Q: What is the target, and where does the binder sit on it?

A: It is ribonuclease H from Aeromicrobium, an enzyme that cuts the RNA strand of RNA–DNA hybrids. The site spans helices near its N-terminus, plus helices and loops further along the chain. All structures and outcomes here are computed predictions, so experiments could disagree.

Q: Here is the target: MSGLTEDQKSRLLERFRSLSLGSAHLSAAHARMLVAEVDAVLGGVVEPEPRAEPVVPDGVVTIACDGSCLANPDGPTGWAWVATDGRSDSGGLANGTNNIGELLALINALEAHPDTALHLQLDSQYVLNSATKWIPGWKRKGWKTASGKPVANVDLMRRLDELLRAREEAGIPTTWEWVRGHNQHALNEEADRLAGEAARLAR

And the starting design, an 83-residue minibinder with three helices: SDYEEDMKILKKLIKKFLPLFIEGNDLEEKYKKGEVSEKELEKIYKKQDDVMDDILEIANEHEISFDKLHDKMLKELEKMLKQ

Structure prediction before any mutation:
Amino acid sequence: MSGLTEDQKSRLLERFRSLSLGSAHLSAAHARMLVAEVDAVLGGVVEPEPRAEPVVPDGVVTIACDGSCLANPDGPTGWAWVATDGRSDSGGLANGTNNIGELLALINALEAHPDTALHLQLDSQYVLNSATKWIPGWKRKGWKTASGKPVANVDLMRRLDELLRAREEAGIPTTWEWVRGHNQHALNEEADRLAGEAARLAR
Amino acid sequence: SDYEEDMKILKKLIKKFLPLFIEGNDLEEKYKKGEVSEKELEKIYKKQDDVMDDILEIANEHEISFDKLHDKMLKELEKMLKQ
């Protein structure tokens, strides 16, 4: 820290302002930025793999999942999933949280599509990170968080792990997409509507 | 309270992350000059990711928005660079 020039400090601040905290792969984002900078210096046009929407192959069902809680962190809670195969489902519980709703949406989607290749659209970083990053570490640490407390919603997390492990063992493709809520993603908007309706009915 | 204790832990994790971010930036500059390997960059990025995962876990559990978290971390970085 000592010995940084004012230009170096300004560049650090600019780089941090541009950092996305929602990315599931911070190191991949940093690597892509660096490759793009080196490629520009070398004068070639090499398209680094930007963070872009995945291409969904034929035969893969896309499912958007969403949850809603009317009085978070303890109140009527709804969950929903909506799939490109024309199926959807929703449900509710009288007392839950936003995170419980989001987890239930994904769990119910996986339970309904046990043998289908899936592309999952989530607007919950909690659920996305749990499913793609944190569960393996939690299992190794005896289901404890970084603060040493039991993982929140541990029974739902174990169920999610069971479903994902079964798909992995069976070689059933599962891919993930982060989508911003309320950002004109048609399946996500429909899932949001169904989850909110289910929460209201769960009163 | 769990919230108050977790916010103390979050602050400590932010203070652990930011020096790793600064080190990563230095290694990126050296990589551009051919002075460090891609493997050395991957090592610092892995360290950053491990700490960031802990930060995000606490932030998400307490539903702290990414914008609010980002702003808090940026203010801490500004403070560190003035010292």

In the first helix, binder Phe21 rests against target Leu12, Arg15 and Phe16. Does the binder bind better with isoleucine in place of Phe21?

A: No, it is predicted to bind worse, so the starting design remains our baseline, the best so far. The variant cannot be placed reliably on the target. Perhaps a smaller, branched side chain cannot cover the surface that the ring does.

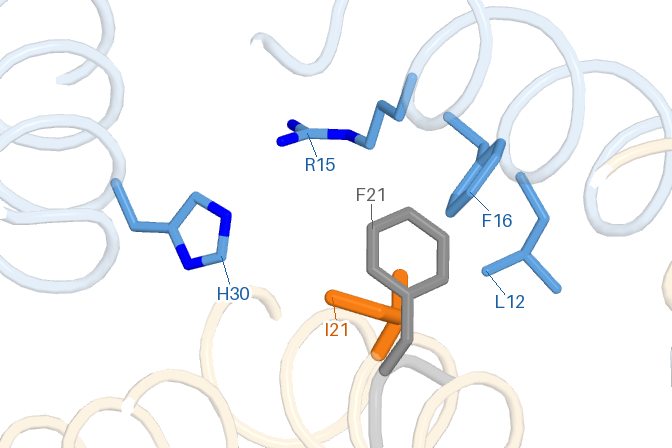
Isoleucine in place of Phe21, overlaid on the baseline pose, with the old side chain gray, the new one orange, and target Leu12, Arg15, Phe16 and His30 blue. Each close-up shows one of several predicted models, with close polar atoms joined by dashes; the description keeps to bonds found in a majority of the models.

Q: Binder Asn25, in the first helix, touches target Leu12 and hydrogen-bonds to Arg15. Binder Leu56, in the second, grazes target Leu21 and Trp134. Is binding lost with alanine in place of Asn25 and asparagine in place of Leu56?

A: No, a large gain is predicted, and this becomes the baseline. Ala25 only brushes Leu12 and Arg15, as Asn56 does Trp134. Elsewhere, binder Asn60 gains contact with target Gln125 and hydrogen bonds to Asn129 and the Tyr126 backbone, while binder Met52 and Phe66 lose some packing. The second helix may settle more favorably, but neither edit can be credited alone.

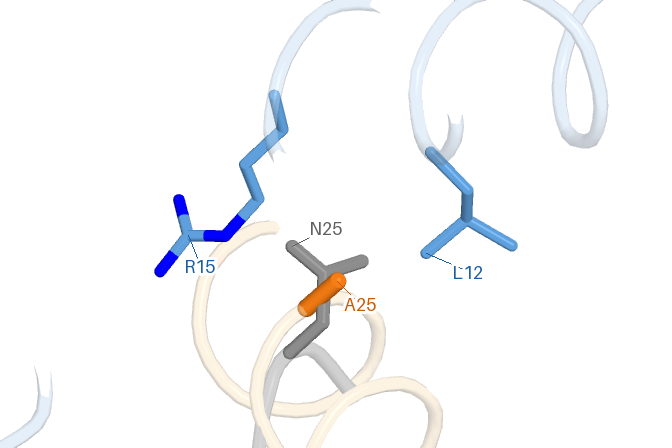
Alanine in place of Asn25, beside target Leu12 and Arg15.

Q: Besides those new contacts, binder Asn60 lies against target Tyr126 and Trp134, and its backbone bonds to Asn99. Does glycine in place of Asn60 disrupt association?

A: No, predicted association improves, and the baseline takes the glycine. Only the backbone bond to Asn99 survives here. Binder Glu61 trades its bond with target Asn99 for one to the Ala152 backbone, and binder Glu63 gains one to Asn99. These adjustments may outweigh the lost side chain.

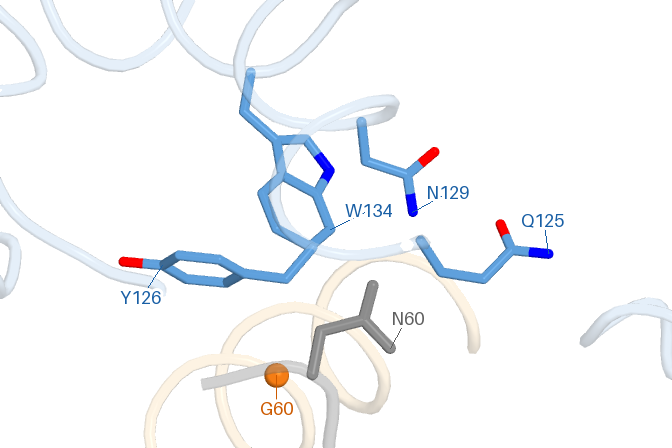
Glycine in place of Asn60, beside target Gln125, Tyr126, Asn129 and Trp134.

Q: Binder Leu74, in the third helix, leans on target Phe16 and Arg17. Does aspartate in place of Leu74 bind more poorly, as my colleague thinks, or not?

A: The prediction agrees with your colleague, and the baseline stays. Asp74 touches both residues and adds a salt bridge to Arg17, but that probably does not repay the cost of stripping water from a charge beside Phe16.

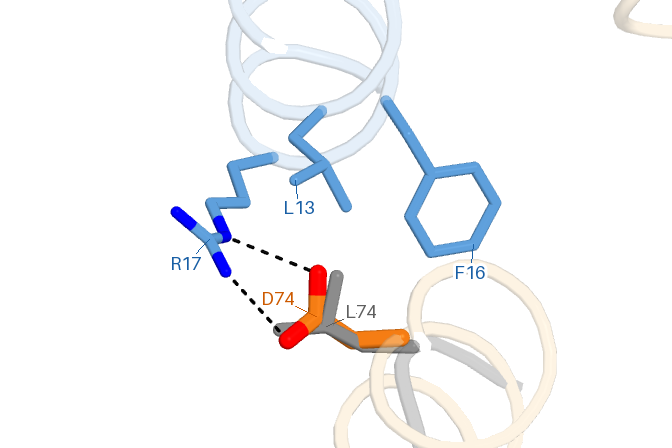
Aspartate in place of Leu74, beside target Leu13, Phe16 and Arg17.

Q: Binder Ile22, in the first helix, contacts target Met1 and Leu12. Binder Tyr45, in the second, contacts target Ser27 and Ala31. Would you expect tyrosine in place of Ile22 and serine in place of Tyr45 to destabilize the complex?

A: Yes, it is predicted to be less stable, so neither is kept. Tyr22 retains both partners and reaches target Leu4, whereas Ser45 just skims target His25 and Ser27. Losing the ring at 45 may outweigh the gains, though this round does not separate the edits.

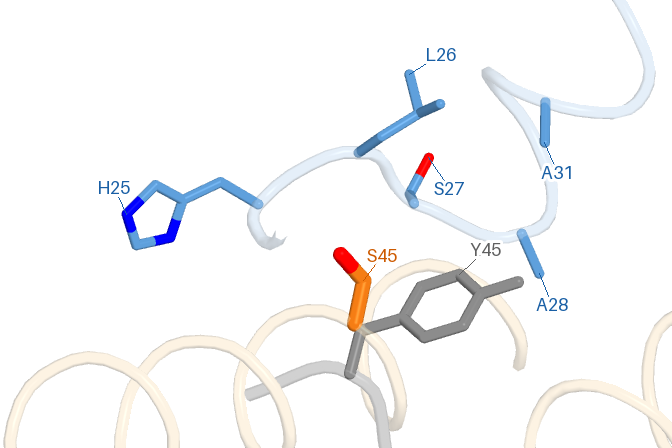
Serine in place of Tyr45, beside target His25, Ser27 and Ala31.

Q: Near the end of the third helix, binder Leu81 nestles among target Lys9, Leu12 and Leu13, its backbone bonding to Lys9. Would a variant with tyrosine in place of Leu81 outcompete the baseline?

A: No, it is expected to lose by a wide margin, and leucine stays. Tyr81 meets target Leu4 instead, and the binder shifts. Its Ile22 loses target Leu12, and its His70 and Leu74 lose interactions with target Phe16. The larger ring probably does not fit leucine's niche.

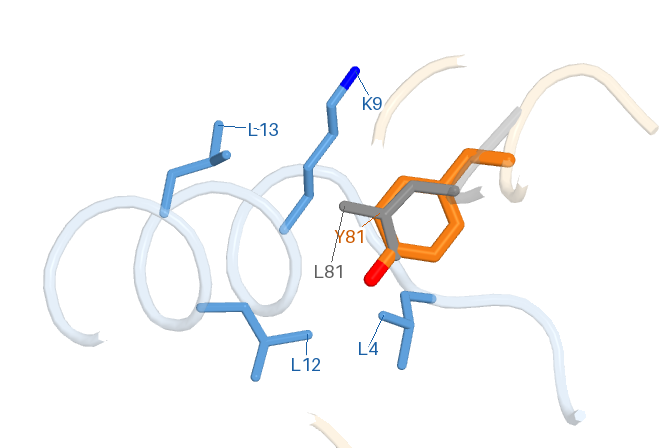
Tyrosine in place of Leu81, beside target Leu4, Lys9, Leu12 and Leu13.

Q: Binder His70, in the third helix, sits against target Phe16 and Arg17 and hydrogen-bonds to the Phe16 backbone. Is binding better with methionine in place of His70?

A: No, predicted binding is far worse, and the edit is dropped. Met70 touches target Phe16 and Ser20 but lacks the hydrogen bond, which may help position the helix. Target Arg11 also gains a salt bridge with binder Glu29, while coming close to the like charge of binder Lys32.

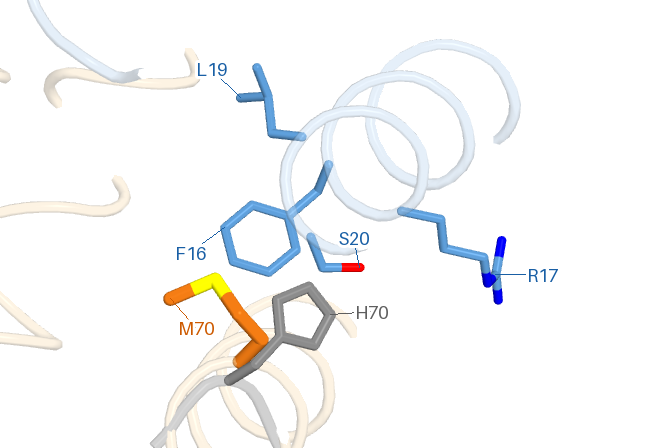
Methionine in place of His70, beside target Phe16, Arg17, Leu19 and Ser20.

Q: Binder Glu5, early in the first helix, forms a salt bridge with target Lys149. Is binding lost with aspartate in place of Glu5?

A: No, predicted binding is about the same, and the baseline keeps glutamate. Asp5 makes the same bridge, presumably because the flexible lysine accommodates a shorter acid.

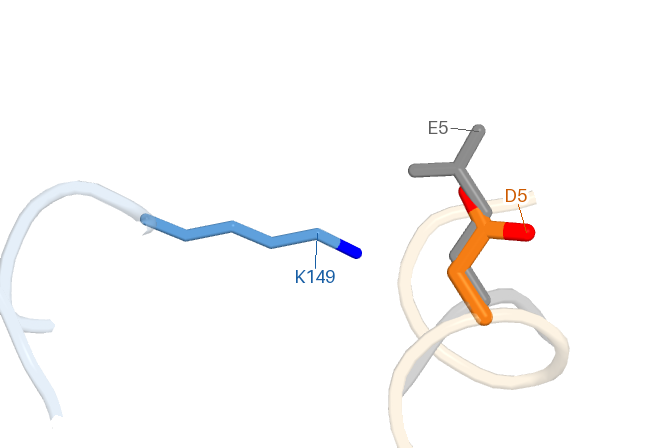
Aspartate in place of Glu5, beside target Lys149.

Q: Binder Phe17, in the first helix, grazes target Phe16, and binder Tyr45 rests on target Ser27 and Ala31. Do asparagine in place of Phe17 and phenylalanine in place of Tyr45 disrupt association?

A: Yes, computed association weakens, so both are discarded. Asn17 still grazes Phe16, and Phe45 meets target Ala31 and Leu34. The binder moves, its Phe21 losing target Arg15 and its Ile22 losing target Met1 and Leu12. That lost packing may explain the result, and either edit could cause it.

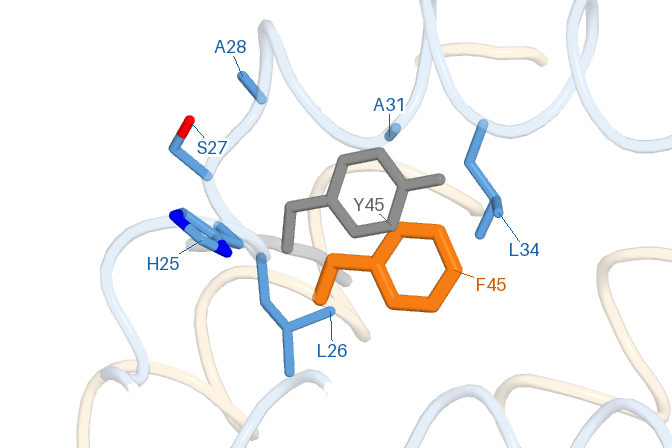
Phenylalanine in place of Tyr45, beside target Ser27, Ala31 and Leu34.

Q: Binder Glu63, in a loop, hydrogen-bonds to target Asn72, Thr97, Asn98 and Asn99, while binder His70 holds the target's Phe16 backbone. My colleague expects poorer binding with glycine in place of Glu63 and lysine in place of His70. What is your view?

A: Binding is indeed predicted to be much poorer, and the baseline stands. Gly63 has no lasting contact, and Lys70 bonds to the backbone of target Arg17 and Leu19 instead. Losing the loop's polar network and the Phe16 bond could both contribute.

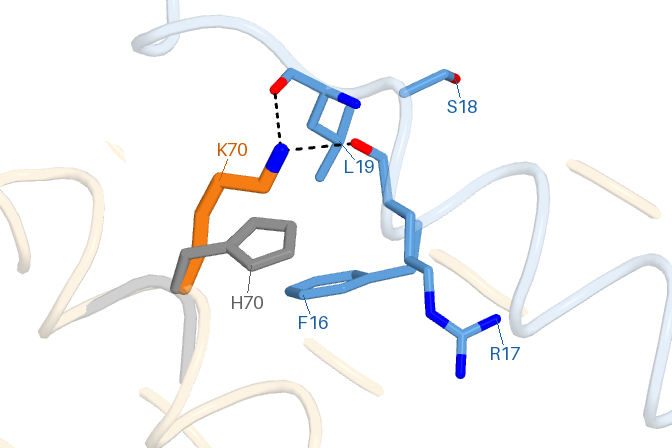
Lysine in place of His70, beside target Phe16, Arg17, Ser18 and Leu19.

Q: Binder Asp53, in the second helix, has a salt bridge to target Lys133 and a hydrogen bond to Trp134. Would leucine in place of Asp53 destabilize the complex?

A: No, modelled stability is about the same, and aspartate stays. Leu53 lies against target Trp134, Gly137 and Trp138 in a shifted pose. Binder Asp54 gains a salt bridge to target Lys141, while binder Glu57 exchanges some partners. The new contacts seem to offset the lost ones.

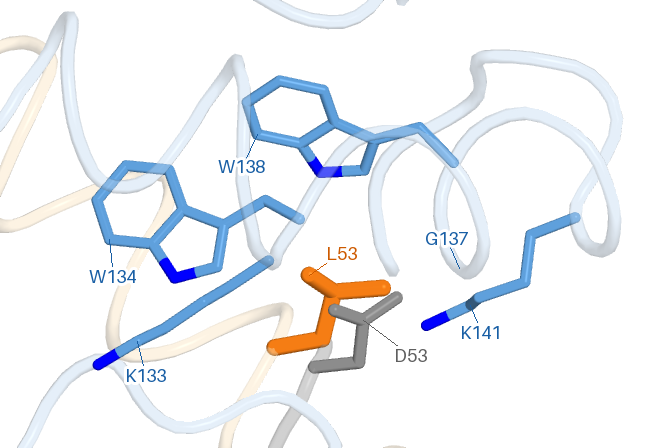
Leucine in place of Asp53, beside target Lys133, Trp134, Gly137, Trp138 and Lys141.

Q: Binder Asp2 pairs with target Lys149, Ala25 brushes target Leu12 and Arg15, Gly60 bonds to target Asn99, and Met73 touches target Phe16. Would a variant with valine in place of Asp2, arginine in place of both Ala25 and Gly60, and serine in place of Met73 outcompete the baseline?

A: No, it is predicted to lose heavily, and none is kept. No dependable arrangement of the complex emerges, so contacts cannot explain the result. A lost salt bridge, reduced nonpolar packing and bulky new positive charges are all possible causes.

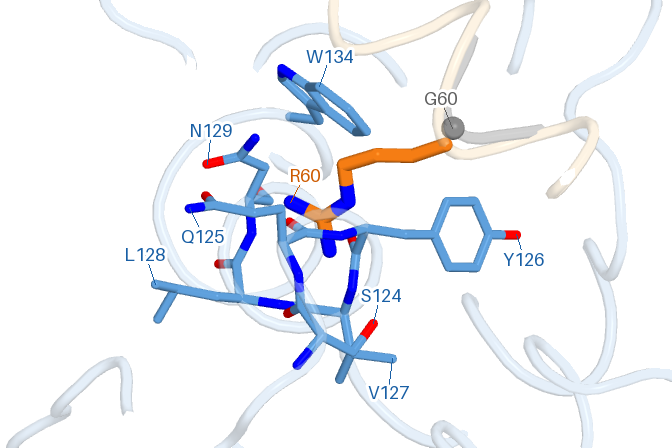
Arginine in place of Gly60, overlaid on the baseline pose beside target Gln125, Tyr126, Asn129 and Trp134.

Q: In the binder's first helix, Ile9 touches target Ser147, and Lys32 skims target Leu34 and Val38. In its second, Gly60 bonds to target Asn99, and Glu61 to the target's Ala152 backbone. Is binding better with phenylalanine in place of Ile9, aspartate in place of Lys32, and glutamine in place of both Gly60 and Glu61?

A: Yes, it is predicted to be better, and all four enter the baseline. Phe9 covers target Ala146 as well as Ser147, Asp32 makes no persistent contact, and Gln61 keeps the Ala152 bond. Gln60 retains Asn99, lies against target Gln125, Tyr126 and Trp134, and bonds to Asn129 and the Tyr126 backbone. Added contact may help, but Asn60 has those same partners and fares worse than glycine, so they alone do not explain the gain.

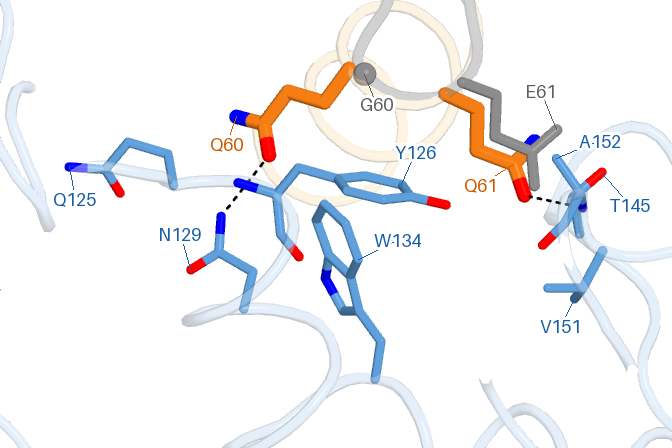
Glutamine in place of both Gly60 and Glu61, beside target Gln125, Tyr126, Asn129, Trp134 and Ala152.

Q: Binder Glu57, in the second helix, touches target Trp134, Trp138 and Thr145, bonding to Trp138 and the Ala146 backbone. Binder Phe21 and Leu74 both contact target Phe16, and binder Glu63 bonds to target Thr97 and Asn99. Is binding lost with valine in place of Phe21, glutamine in place of Glu57, leucine in place of Glu63 and phenylalanine in place of Leu74?

A: Yes, predicted binding falls sharply, and the baseline is unchanged. In the shifted pose, Val21 only grazes target Leu34, and Phe74 hardly reaches Phe16. Gln57 keeps the tryptophans but loses Thr145 and Ala146, while Leu63 touches target Asn98 without hydrogen bonds. Several anchors probably weaken together, with no single edit shown responsible.

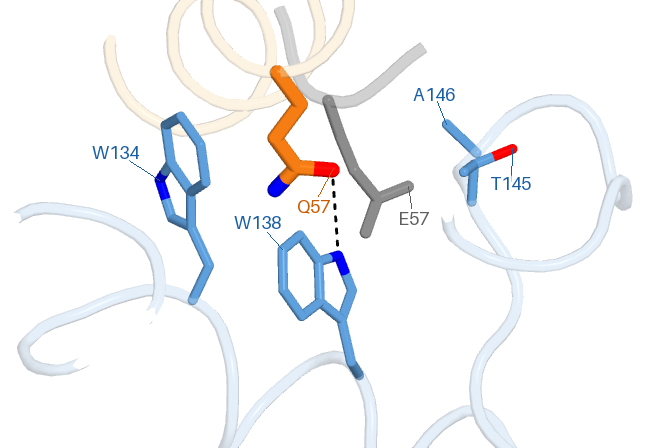
Glutamine in place of Glu57, beside target Trp134, Trp138, Thr145 and Ala146.

Q: Binder Asp54, in the second helix, rests on target Ala146. Does lysine in place of Asp54 disrupt association?

A: No, computed association is essentially unaffected, and the baseline keeps aspartate. Lys54 still touches Ala146, and binder Asp49 gains a hydrogen bond to target His25. Charge seems to matter little at 54.

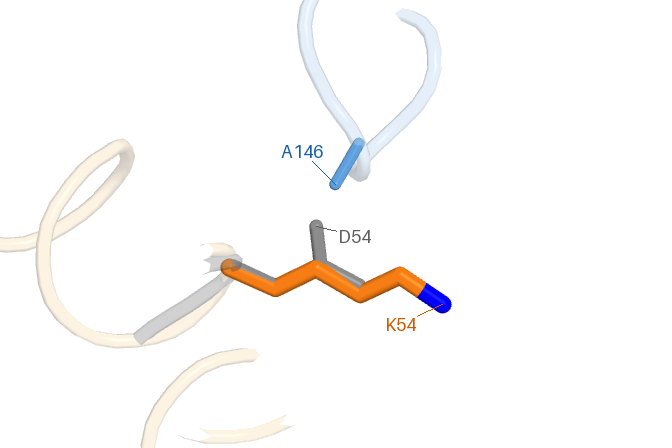
Lysine in place of Asp54, beside target Ala146.

Q: Which design is best overall?

A: The one carrying Phe9, Ala25, Asp32, Asn56, Gln60 and Gln61. It is predicted to bind far better than the start, with a confidently modelled interface.

Its sequence is: SDYEEDMKFLKKLIKKFLPLFIEGADLEEKYDKGEVSEKELEKIYKKQDDVMDDINEIAQQHEISFDKLHDKMLKELEKMLKQ

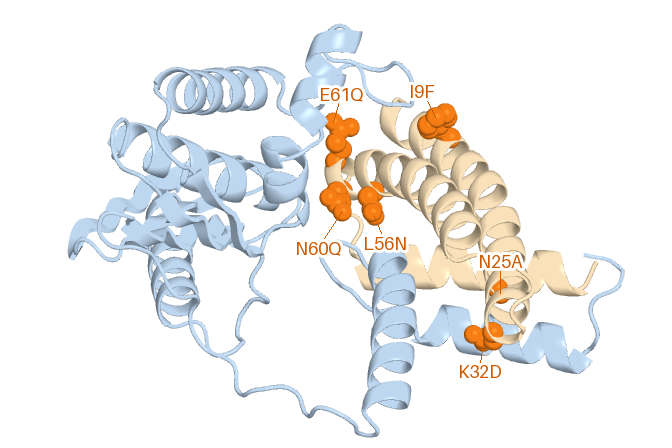
The whole final complex, with the target pale blue, the binder pale orange, and side chains that differ from the start as orange spheres.

Q: What does this target want from a binder?

A: The predictions favor well-fitted nonpolar side chains over target Leu12, Leu13 and Phe16: binder Phe21, Leu74 and Leu81, alongside Ile22, Met73 and Leu77, with His70 bonding to the Phe16 backbone. Across the rest of the site they favor hydrogen-bonding partners, with binder Glu57 at target Trp138 and Glu63 at target Thr97 and Asn99, though those two are only edited alongside others. Likewise, Ala25 and Asn56 are favored as a pair, and Phe9, Asp32, Gln60 and Gln61 as a group.

Acids early in the binder's first helix complement target Lys149, and either acid serves at position 5. Leucine at 53 and lysine at 54 are tolerated without predicted benefit. The predictions argue against a small branched residue at 21, methionine at 70, aspartate at 74 and tyrosine at 81, even where an edit offers a new contact or salt bridge.